The starting design is a nanobody of 122 residues, set against YoeB, a putative mRNA interferase from Bacteroidota.

Target sequence: MGKYSVELVGTSKEDLQKIHKSGNKAIIKKIEALFLELSEHPQTGTGKPERLKNLPDMWSRRLDKKNRLLYTISEDLVVVYVVSLQGHYDDK

Starting nanobody: QVQLQESGGGLVQAGGSLRLSCAAAGRTLSNYRMGWFRQAPGKEREFVGTMISVTSFTYYADSVKGRFIISRDNAKNTVYLQMNSLKPEDTAVYYCAAELITFDPNVNEVYWGQGTQVTVSS

Folding the sequences together gives this model.
Amino acid sequence: MGKYSVELVGTSKEDLQKIHKSGNKAIIKKIEALFLELSEHPQTGTGKPERLKNLPDMWSRRLDKKNRLLYTISEDLVVVYVVSLQGHYDDK
Amino acid sequence: QVQLQESGGGLVQAGGSLRLSCAAAGRTLSNYRMGWFRQAPGKEREFVGTMISVTSFTYYADSVKGRFIISRDNAKNTVYLQMNSLKPEDTAVYYCAAELITFDPNVNEVYWGQGTQVTVSS
Repeated sequence: MGKYSVELVGTSKEDLQKIHKSGNKAIIKKIEALFLELSEHPQTGTGKPERLKNLPDMWSRRLDKKNRLLYTISEDLVVVYVVSLQGHYDDK
Repeated sequence: QVQLQESGGGLVQAGGSLRLSCAAAGRTLSNYRMGWFRQAPGKEREFVGTMISVTSFTYYADSVKGRFIISRDNAKNTVYLQMNSLKPEDTAVYYCAAELITFDPNVNEVYWGQGTQVTVSS
């Protein structure tokens, strides 16, 4: 467990409940590993960490072809806020 | 290696409460997903609930949702199961489990405790 607290905000808690209910063990394991990684080094690592162009304080990690983990980082509070675990990829 | 030991089981009347503990030795639980399972006589082991070590997120089986609460004490390297509004159908041996959190899909590392008996009388 790293120095950043990881908190679920926005729709992320509901998204995670749905993912657990679905029984998709592979994506559940990936999400849990991403949470651990975010607590340690939120700007680097697995799932192609990127800043969103239209929301410069928002970051993404890829979960699969359909879904992304969206989060923000507060260096002042030493917290990562996970906002969404589901999102539409728009490649326009 | 992680060694898990459950405790806190016993006999309780229906409607009562009981708190189970799962103490870990060998490694800290920070890299593990913790889960509670139970097995009644003659039945298969069933999922009760899980907690992700990094966040406050918990997920419960429908049969216990709203009655059971998972919590943890990192200083004691211990996970708890608070069981409220107990029913006779909650009677079982309760097991805790720790599953390694990893990106490697070929790594499956799961540790089980020995179990603690919970008996709920009507």

Numbering is sequential along each chain, without an antibody scheme. All structures and binding outcomes here are computed predictions, not measurements.

The binder sits across two target helices and a strand. In CDR2, Ile52, Val54, Thr55 and Phe57 cover a largely nonpolar surface that includes target Val6, Leu8, Leu16, Phe35 and Leu36. CDR3 lies along the helix carrying target Lys29 and Ala33. CDR1 reaches target Met1 and forms a salt bridge from Arg33 to target Glu32. Each trial is compared with the reference, the best design so far, which is initially this one.

## Trial 1

With Tyr59→Gln, Glu99→Asp and Asn108→Trp, predicted binding is far weaker. No reliable pose emerges, so only the old contacts can guide us. Tyr59 rests against target His20 and Lys21, Glu99 grazes target Lys29, and Asn108 hydrogen-bonds to that lysine. Losing the ring or the hydrogen bond could matter, but the effects cannot be separated.

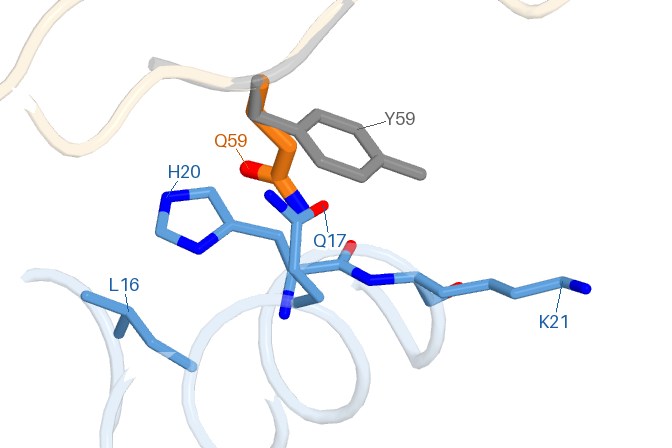
Tyr59→Gln overlaid on the earlier pose near His20 and Lys21, with the old side chain gray, the new one orange and target residues blue. The close-ups each come from a single predicted structure, whose polar contacts are dashed; the text follows the consensus of the predictions, so the two can differ.

## Trial 2

Ile52→Lys, Ile101→Val and Val107→Ile give a design that is far inferior by the score, with its placement unresolved. In the reference, Ile52 meets target Glu32 and Phe35, Ile101 meets Glu32 and Ala33, and Val107 skims Lys29. Lysine might pair with Glu32, but burying its charge beside Phe35 could cost more.

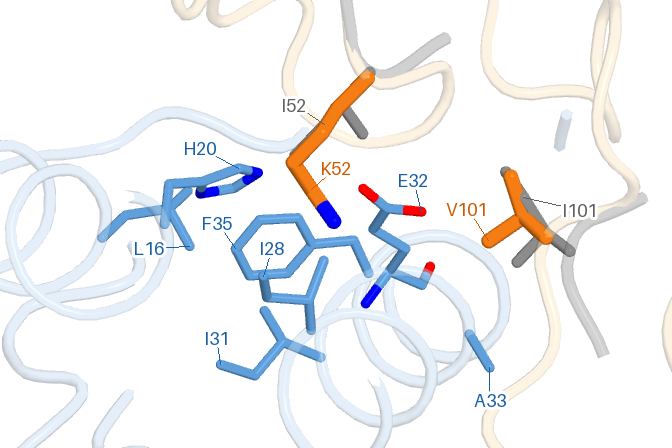
Ile52→Lys and Ile101→Val overlaid on the earlier pose near target Glu32, Ala33 and Phe35.

## Trial 3

Combining Phe57→Tyr, Phe103→Leu and Asn108→Gln yields what is expected to be a much weaker binder. It has no dependable pose. The edits disturb three sites at once: Phe57 against target Leu8 and the first helix, Phe103 against target Ala33, Leu34, Glu37 and Thr46, and Asn108's hydrogen bond to target Lys29.

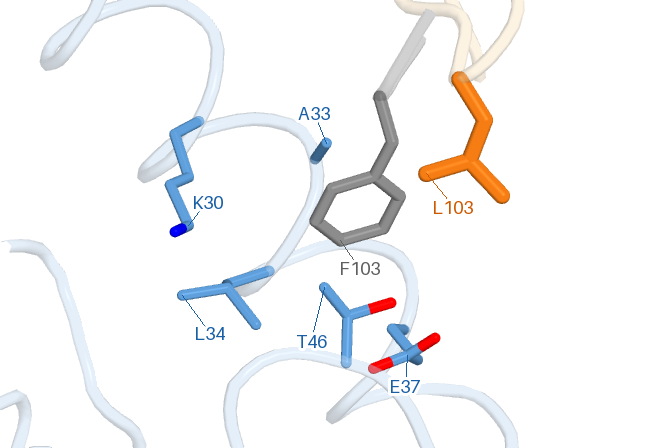
Phe103→Leu overlaid on the earlier pose near target Ala33, Leu34, Glu37 and Thr46.

## Trial 4

Ser30→Gly, in CDR1, makes predicted binding stronger. Serine's hydrogen bond to the backbone of target Met1 disappears, and glycine only brushes Met1 and Leu36. However, binder Asn31 takes over that bond, Glu99 forms a salt bridge with target Lys29, and Ile101 reaches target Leu36. Glycine's flexibility may let the binder settle more closely. This design becomes the reference.

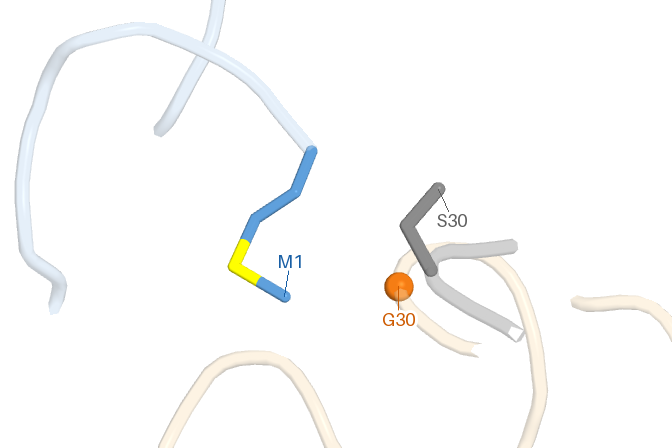
Ser30→Gly beside target Met1.

## Trial 5

After Thr50→Tyr, Ile52→Leu and Phe103→Val, the design is inferior by the score. Tyr50 finds no lasting contact where threonine grazed target His20, while Leu52 keeps isoleucine's partners. Val103 retains only target Glu37. Binder Val54 gains target Met1, but Ile101 loses Leu36. Thinner CDR3 packing is one possible cause, and the reference stands.

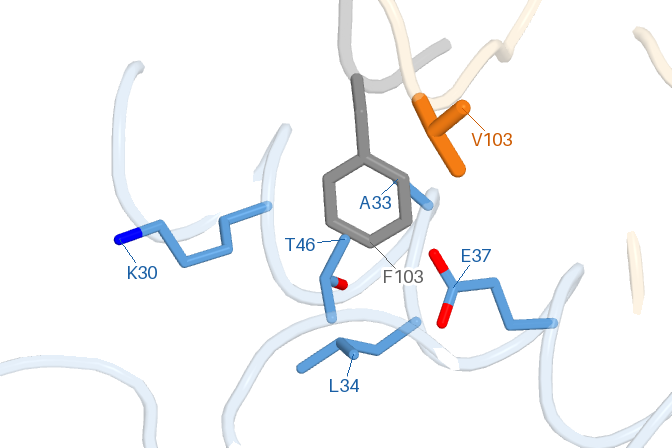
Phe103→Val with target Ala33, Leu34, Glu37 and Thr46.

## Trial 6

Ile52→Met with Tyr59→Arg leaves predicted binding much weaker and the pose uncertain. Methionine preserves nonpolar character beside target Phe35. Arginine, though, replaces a ring lying on target His20 and Lys21 with a positive charge, which that lysine may repel.

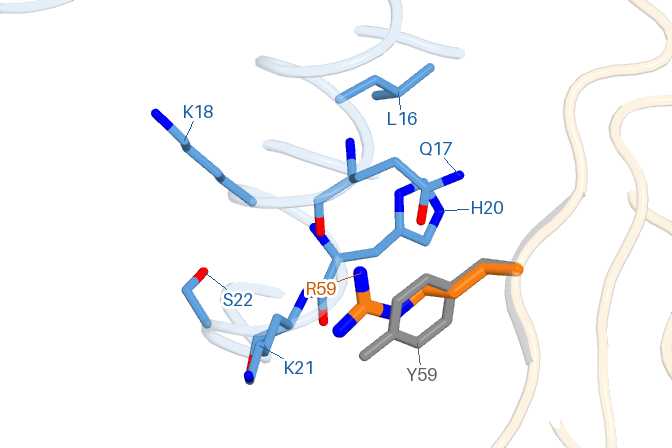
Tyr59→Arg overlaid on the earlier pose near target His20 and Lys21.

## Trial 7

The edit Val54→Ala is expected to make a far weaker binder, for which no convincing pose is found. Valine sits among target Val6, Phe35 and Leu36. Removing two methyl groups probably leaves a gap in this hydrophobic cluster.

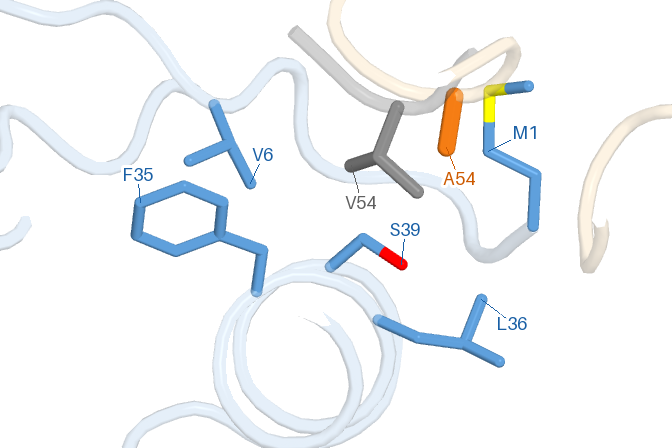
Val54→Ala overlaid on the earlier pose near target Val6, Phe35 and Leu36.

## Trial 8

Thr58→Asn is far inferior by the score, and its placement is unreliable. Thr58 hydrogen-bonds to target Gln17 through its backbone, which asparagine could also do, so the contacts do not explain the result. The branched threonine may help hold the shape of CDR2.

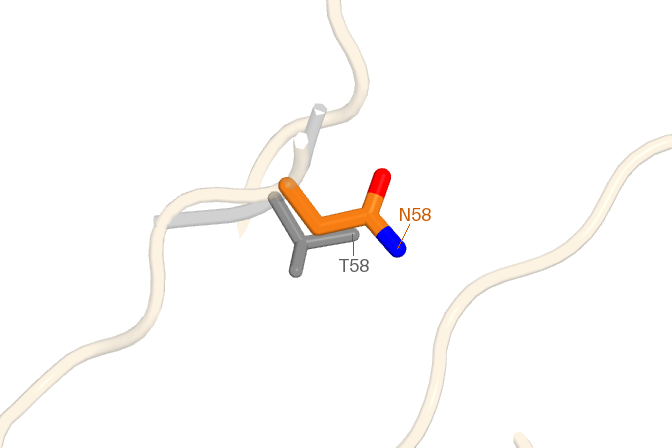
Thr58→Asn, with no target residue close enough to be drawn.

## Trial 9

With Phe57→Tyr alone, predicted binding is far weaker and no pose is well supported. The phenylalanine ring is surrounded by target Leu8, Lys13, Leu16, Gln17 and His20. An added hydroxyl may lack room or a hydrogen-bond partner there. This edit could also account for trial 3.

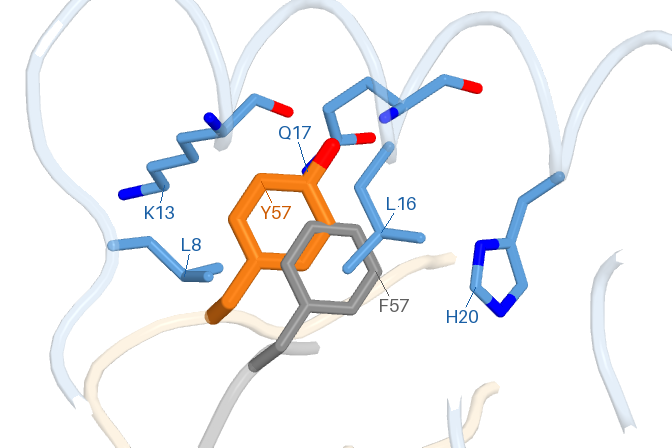
Phe57→Tyr overlaid on the earlier pose among target Leu8, Lys13, Leu16, Gln17 and His20.

## Trial 10

Asn31→Arg and Phe103→Leu together are expected to give a stronger binder. Arg31 keeps the contact with target Leu36 and trades the Met1 hydrogen bond for a salt bridge to target Glu40. Leu103 covers less ground, resting on target Lys30 and Ala33, and binder Glu99 loses its salt bridge. The new charge pair plausibly helps, though neither edit is isolated. Both enter the reference.

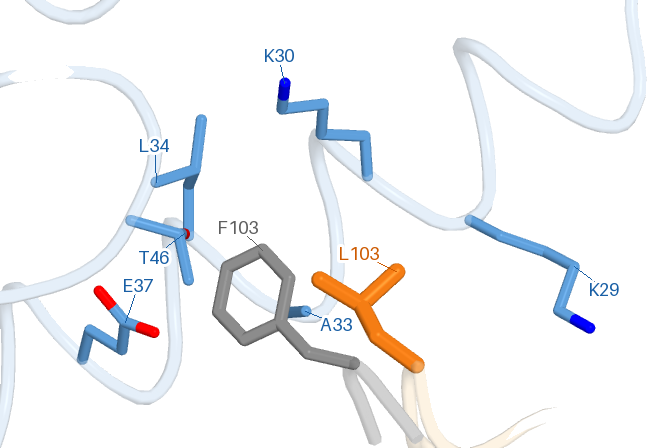
Phe103→Leu with target Lys30, Ala33 and their neighbours.

## Trial 11

The pair Phe57→Ser and Ile101→Lys is far inferior by the score, without a trustworthy pose. Serine cannot fill the ring's place by target Leu8 and Leu16. Lysine brings charge to where Ile101 lies on target Glu32, Ala33 and Leu36. Either loss of nonpolar packing could be responsible.

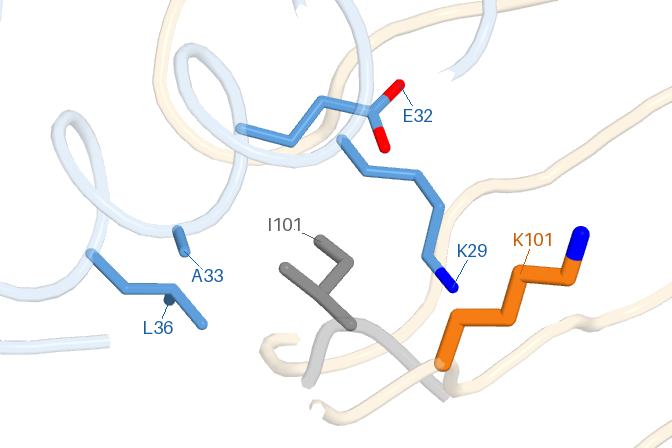
Ile101→Lys overlaid on the earlier pose near target Glu32, Ala33 and Leu36.

## Trial 12

For Ile52→Trp with Leu103→Phe, predicted binding is weaker. Yet tryptophan adds contacts with target Leu16, Ile28 and Ile31 and a hydrogen bond to His20. Phe103 regains its broad footprint, and Glu99 its salt bridge. Meanwhile binder Thr58 loses target Gln17, and Tyr59 loses Lys21. The bulky indole may lift that end of CDR2, so extra contacts in one place need not improve the whole.

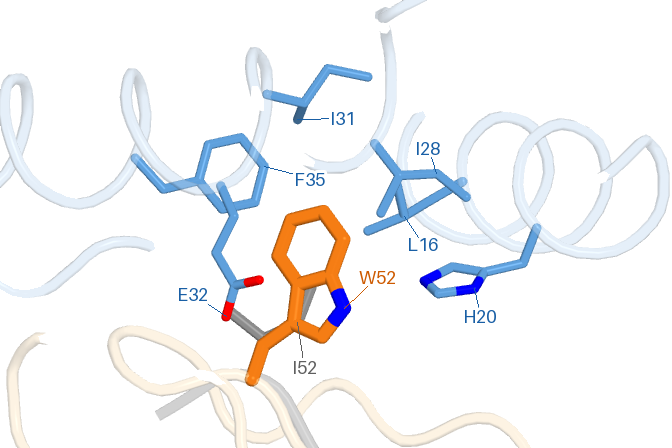
Ile52→Trp among target Leu16, His20, Ile28, Ile31, Glu32 and Phe35.

## Trial 13

Arg31→Asn and Tyr59→Ser produce what is expected to be a much weaker binder, with no settled pose. Arginine's bridge to target Glu40 is removed, along with the ring on target His20 and Lys21. Earlier references accommodate Asn31, so suspicion falls mainly on Tyr59→Ser.

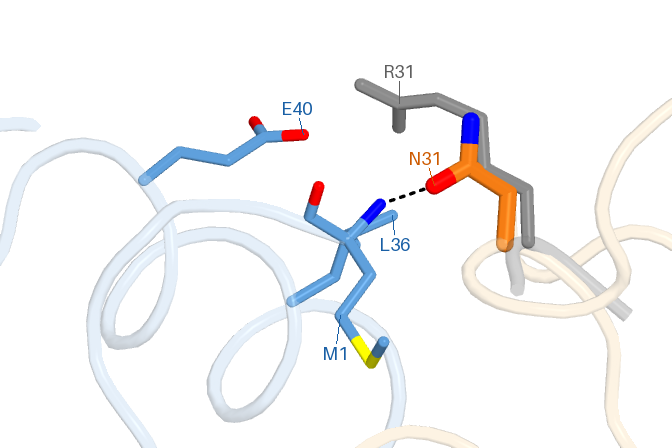
Arg31→Asn near target Met1, Leu36 and Glu40.

## Trial 14

With Thr28→Ser, Ile52→Ser and Leu103→Ala, the design is superior by the score. Position 28 has no lasting target contact before or after. Ser52 replaces packing on target Glu32 and Phe35 with a hydrogen bond to Glu32, while Ala103 only skims target Ala33 and Thr46. Binder Arg33 loses its salt bridge, but Ser53 and Val107 gain backbone hydrogen bonds to target Glu32 and Lys29, respectively. Smaller side chains may let the loops approach more closely. All three edits are carried forward.

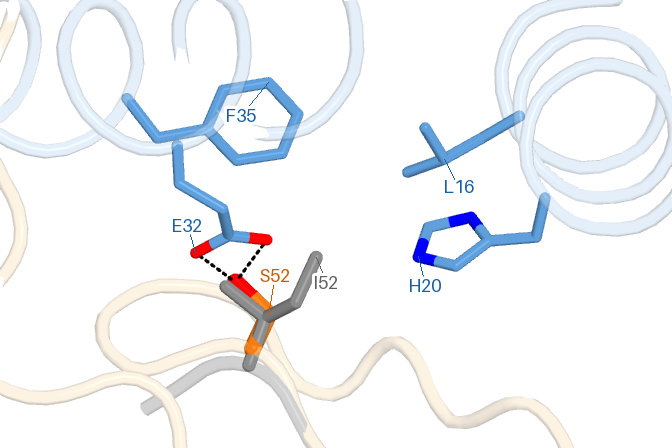
Ile52→Ser with target Leu16, His20, Glu32 and Phe35.

## Trial 15

Ser53→Tyr, Thr102→Leu and Asn108→Pro make predicted binding far weaker, and the pose is unresolved. Tyrosine may crowd Ser53's backbone bond to target Glu32. The other two positions only graze the target around Lys29, although proline could distort CDR3.

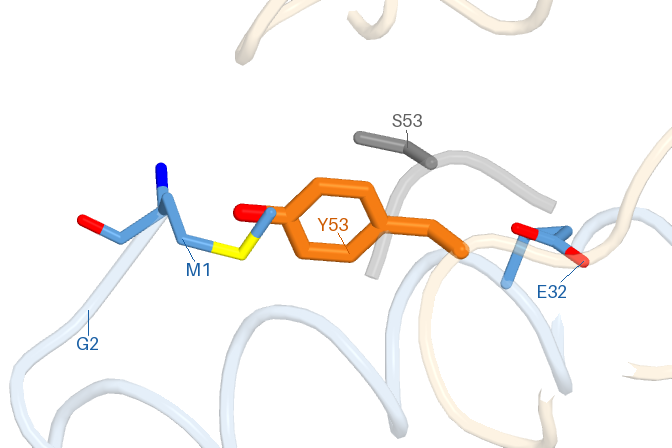
Ser53→Tyr overlaid on the earlier pose near target Met1, Gly2 and Glu32.

## Trial 16

Ser52→Trp with Thr55→Gly is far inferior by the score. Tryptophan lies against target Leu16, Ile31, Glu32 and Phe35, and Arg33's salt bridge returns, but the hydrogen bonds from positions 52 and 53 to Glu32 vanish. Glycine gives up most of threonine's packing on target Val6, Leu8 and Phe35, and binder Phe57 loses target Lys13. As in trial 12, bulk at 52 may displace its neighbours.

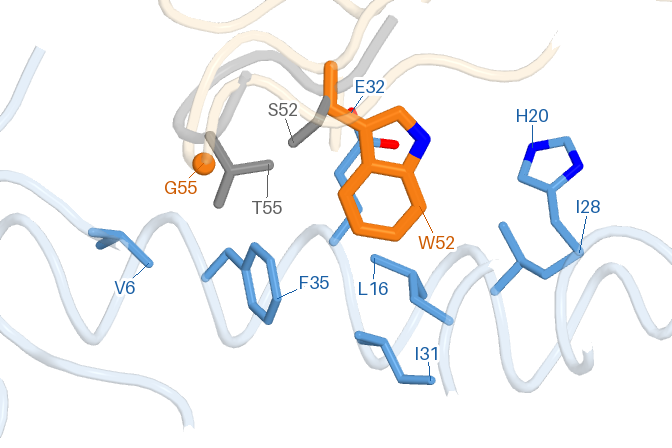
Ser52→Trp and Thr55→Gly with target Val6, Leu16, Ile31, Glu32 and Phe35.

## Trial 17

Given Ser53→Arg and Val54→Pro, the nanobody is expected to be a far weaker binder. No credible pose results. Proline alters the fit against target Val6, Phe35 and Leu36 and restricts the backbone. Either it or the long arginine could disrupt the bond from position 53 to target Glu32.

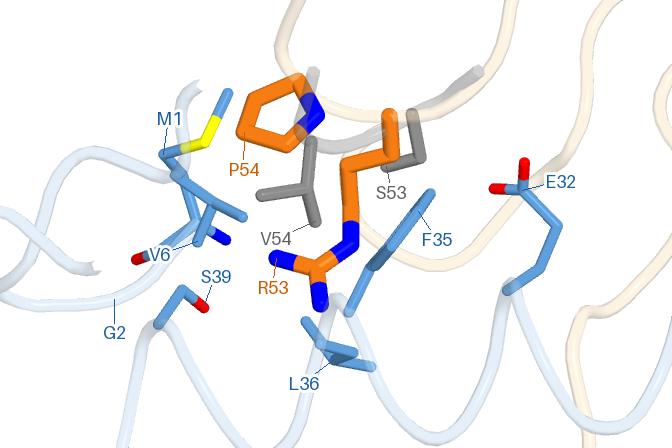
Ser53→Arg and Val54→Pro overlaid on the earlier pose near target Val6, Glu32, Phe35 and Leu36.

## Trial 18

Ser56→Gly leaves predicted binding about the same. Neither residue keeps a contact with the target. Binder Thr58 loses its backbone bond to target Gln17, suggesting that this bond is dispensable here. The reference retains serine.

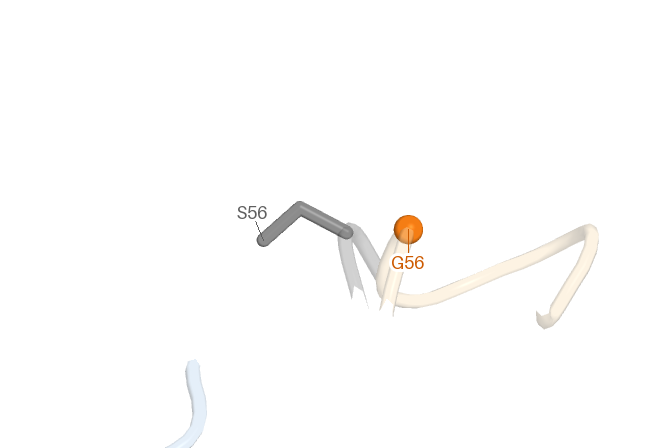
Ser56→Gly, with no target residue near enough to be drawn.

## Trial 19

Asn108→Lys is far inferior by the score and cannot be placed reliably. Asn108 only brushes target Lys29 in the reference, so little direct contact is lost. Repulsion between the two lysines is a plausible cause, near where the CDR3 backbone bonds to Lys29.

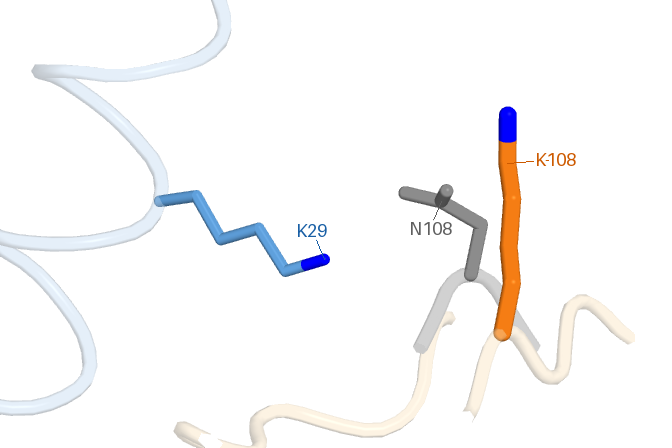
Asn108→Lys overlaid on the earlier pose beside target Lys29.

## The resulting design

The best design is that of trial 14. It differs from the start by Thr28→Ser, Ser30→Gly, Asn31→Arg, Ile52→Ser and Phe103→Ala. Its predicted binding is far stronger, and its interface is modelled with confidence.

Final nanobody: QVQLQESGGGLVQAGGSLRLSCAAAGRSLGRYRMGWFRQAPGKEREFVGTMSSVTSFTYYADSVKGRFIISRDNAKNTVYLQMNSLKPEDTAVYYCAAELITADPNVNEVYWGQGTQVTVSS

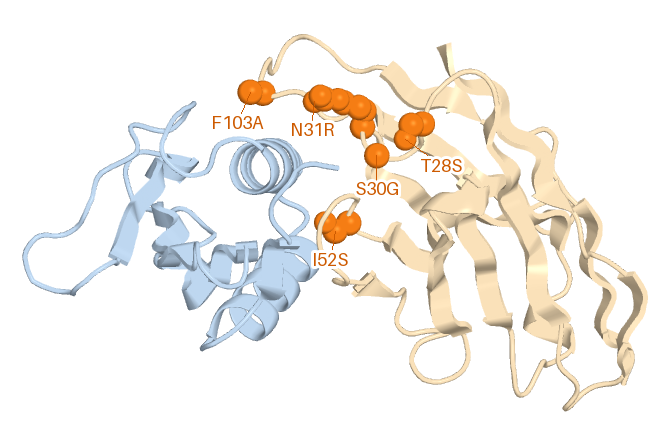
The whole final complex, with the target pale blue, the binder pale orange and side chains that differ from the start as orange spheres.

## What this target wants

The predictions favor a closely fitted CDR2: Val54 against target Val6, Phe35 and Leu36, and Phe57, without a hydroxyl, by target Leu8 and Leu16. Single edits support both, as they do Thr58, whose role is unexplained. Combined edits more tentatively support Thr55 on the target strand, the Tyr59 ring on target His20 and Lys21, and a nonpolar Ile101 by target Ala33 and Leu36.

Around this core, the predictions favor small side chains and polar pairing. Gly30 helps on its own. Arg31, paired with target Glu40, and the small Ser52 and Ala103 arrive with other edits, so their individual shares are unknown. Binder Ser52 and Ser53 hydrogen-bond to target Glu32, while the backbones of Asp104 and Val107 hold target Lys29.

The predictions argue against shrinking Val54, altering the Phe57 ring or placing lysine at 108 beside target Lys29. Less certainly, they also disfavor replacing Tyr59 and adding bulk at 52 or 53, even where a larger side chain touches more of the target.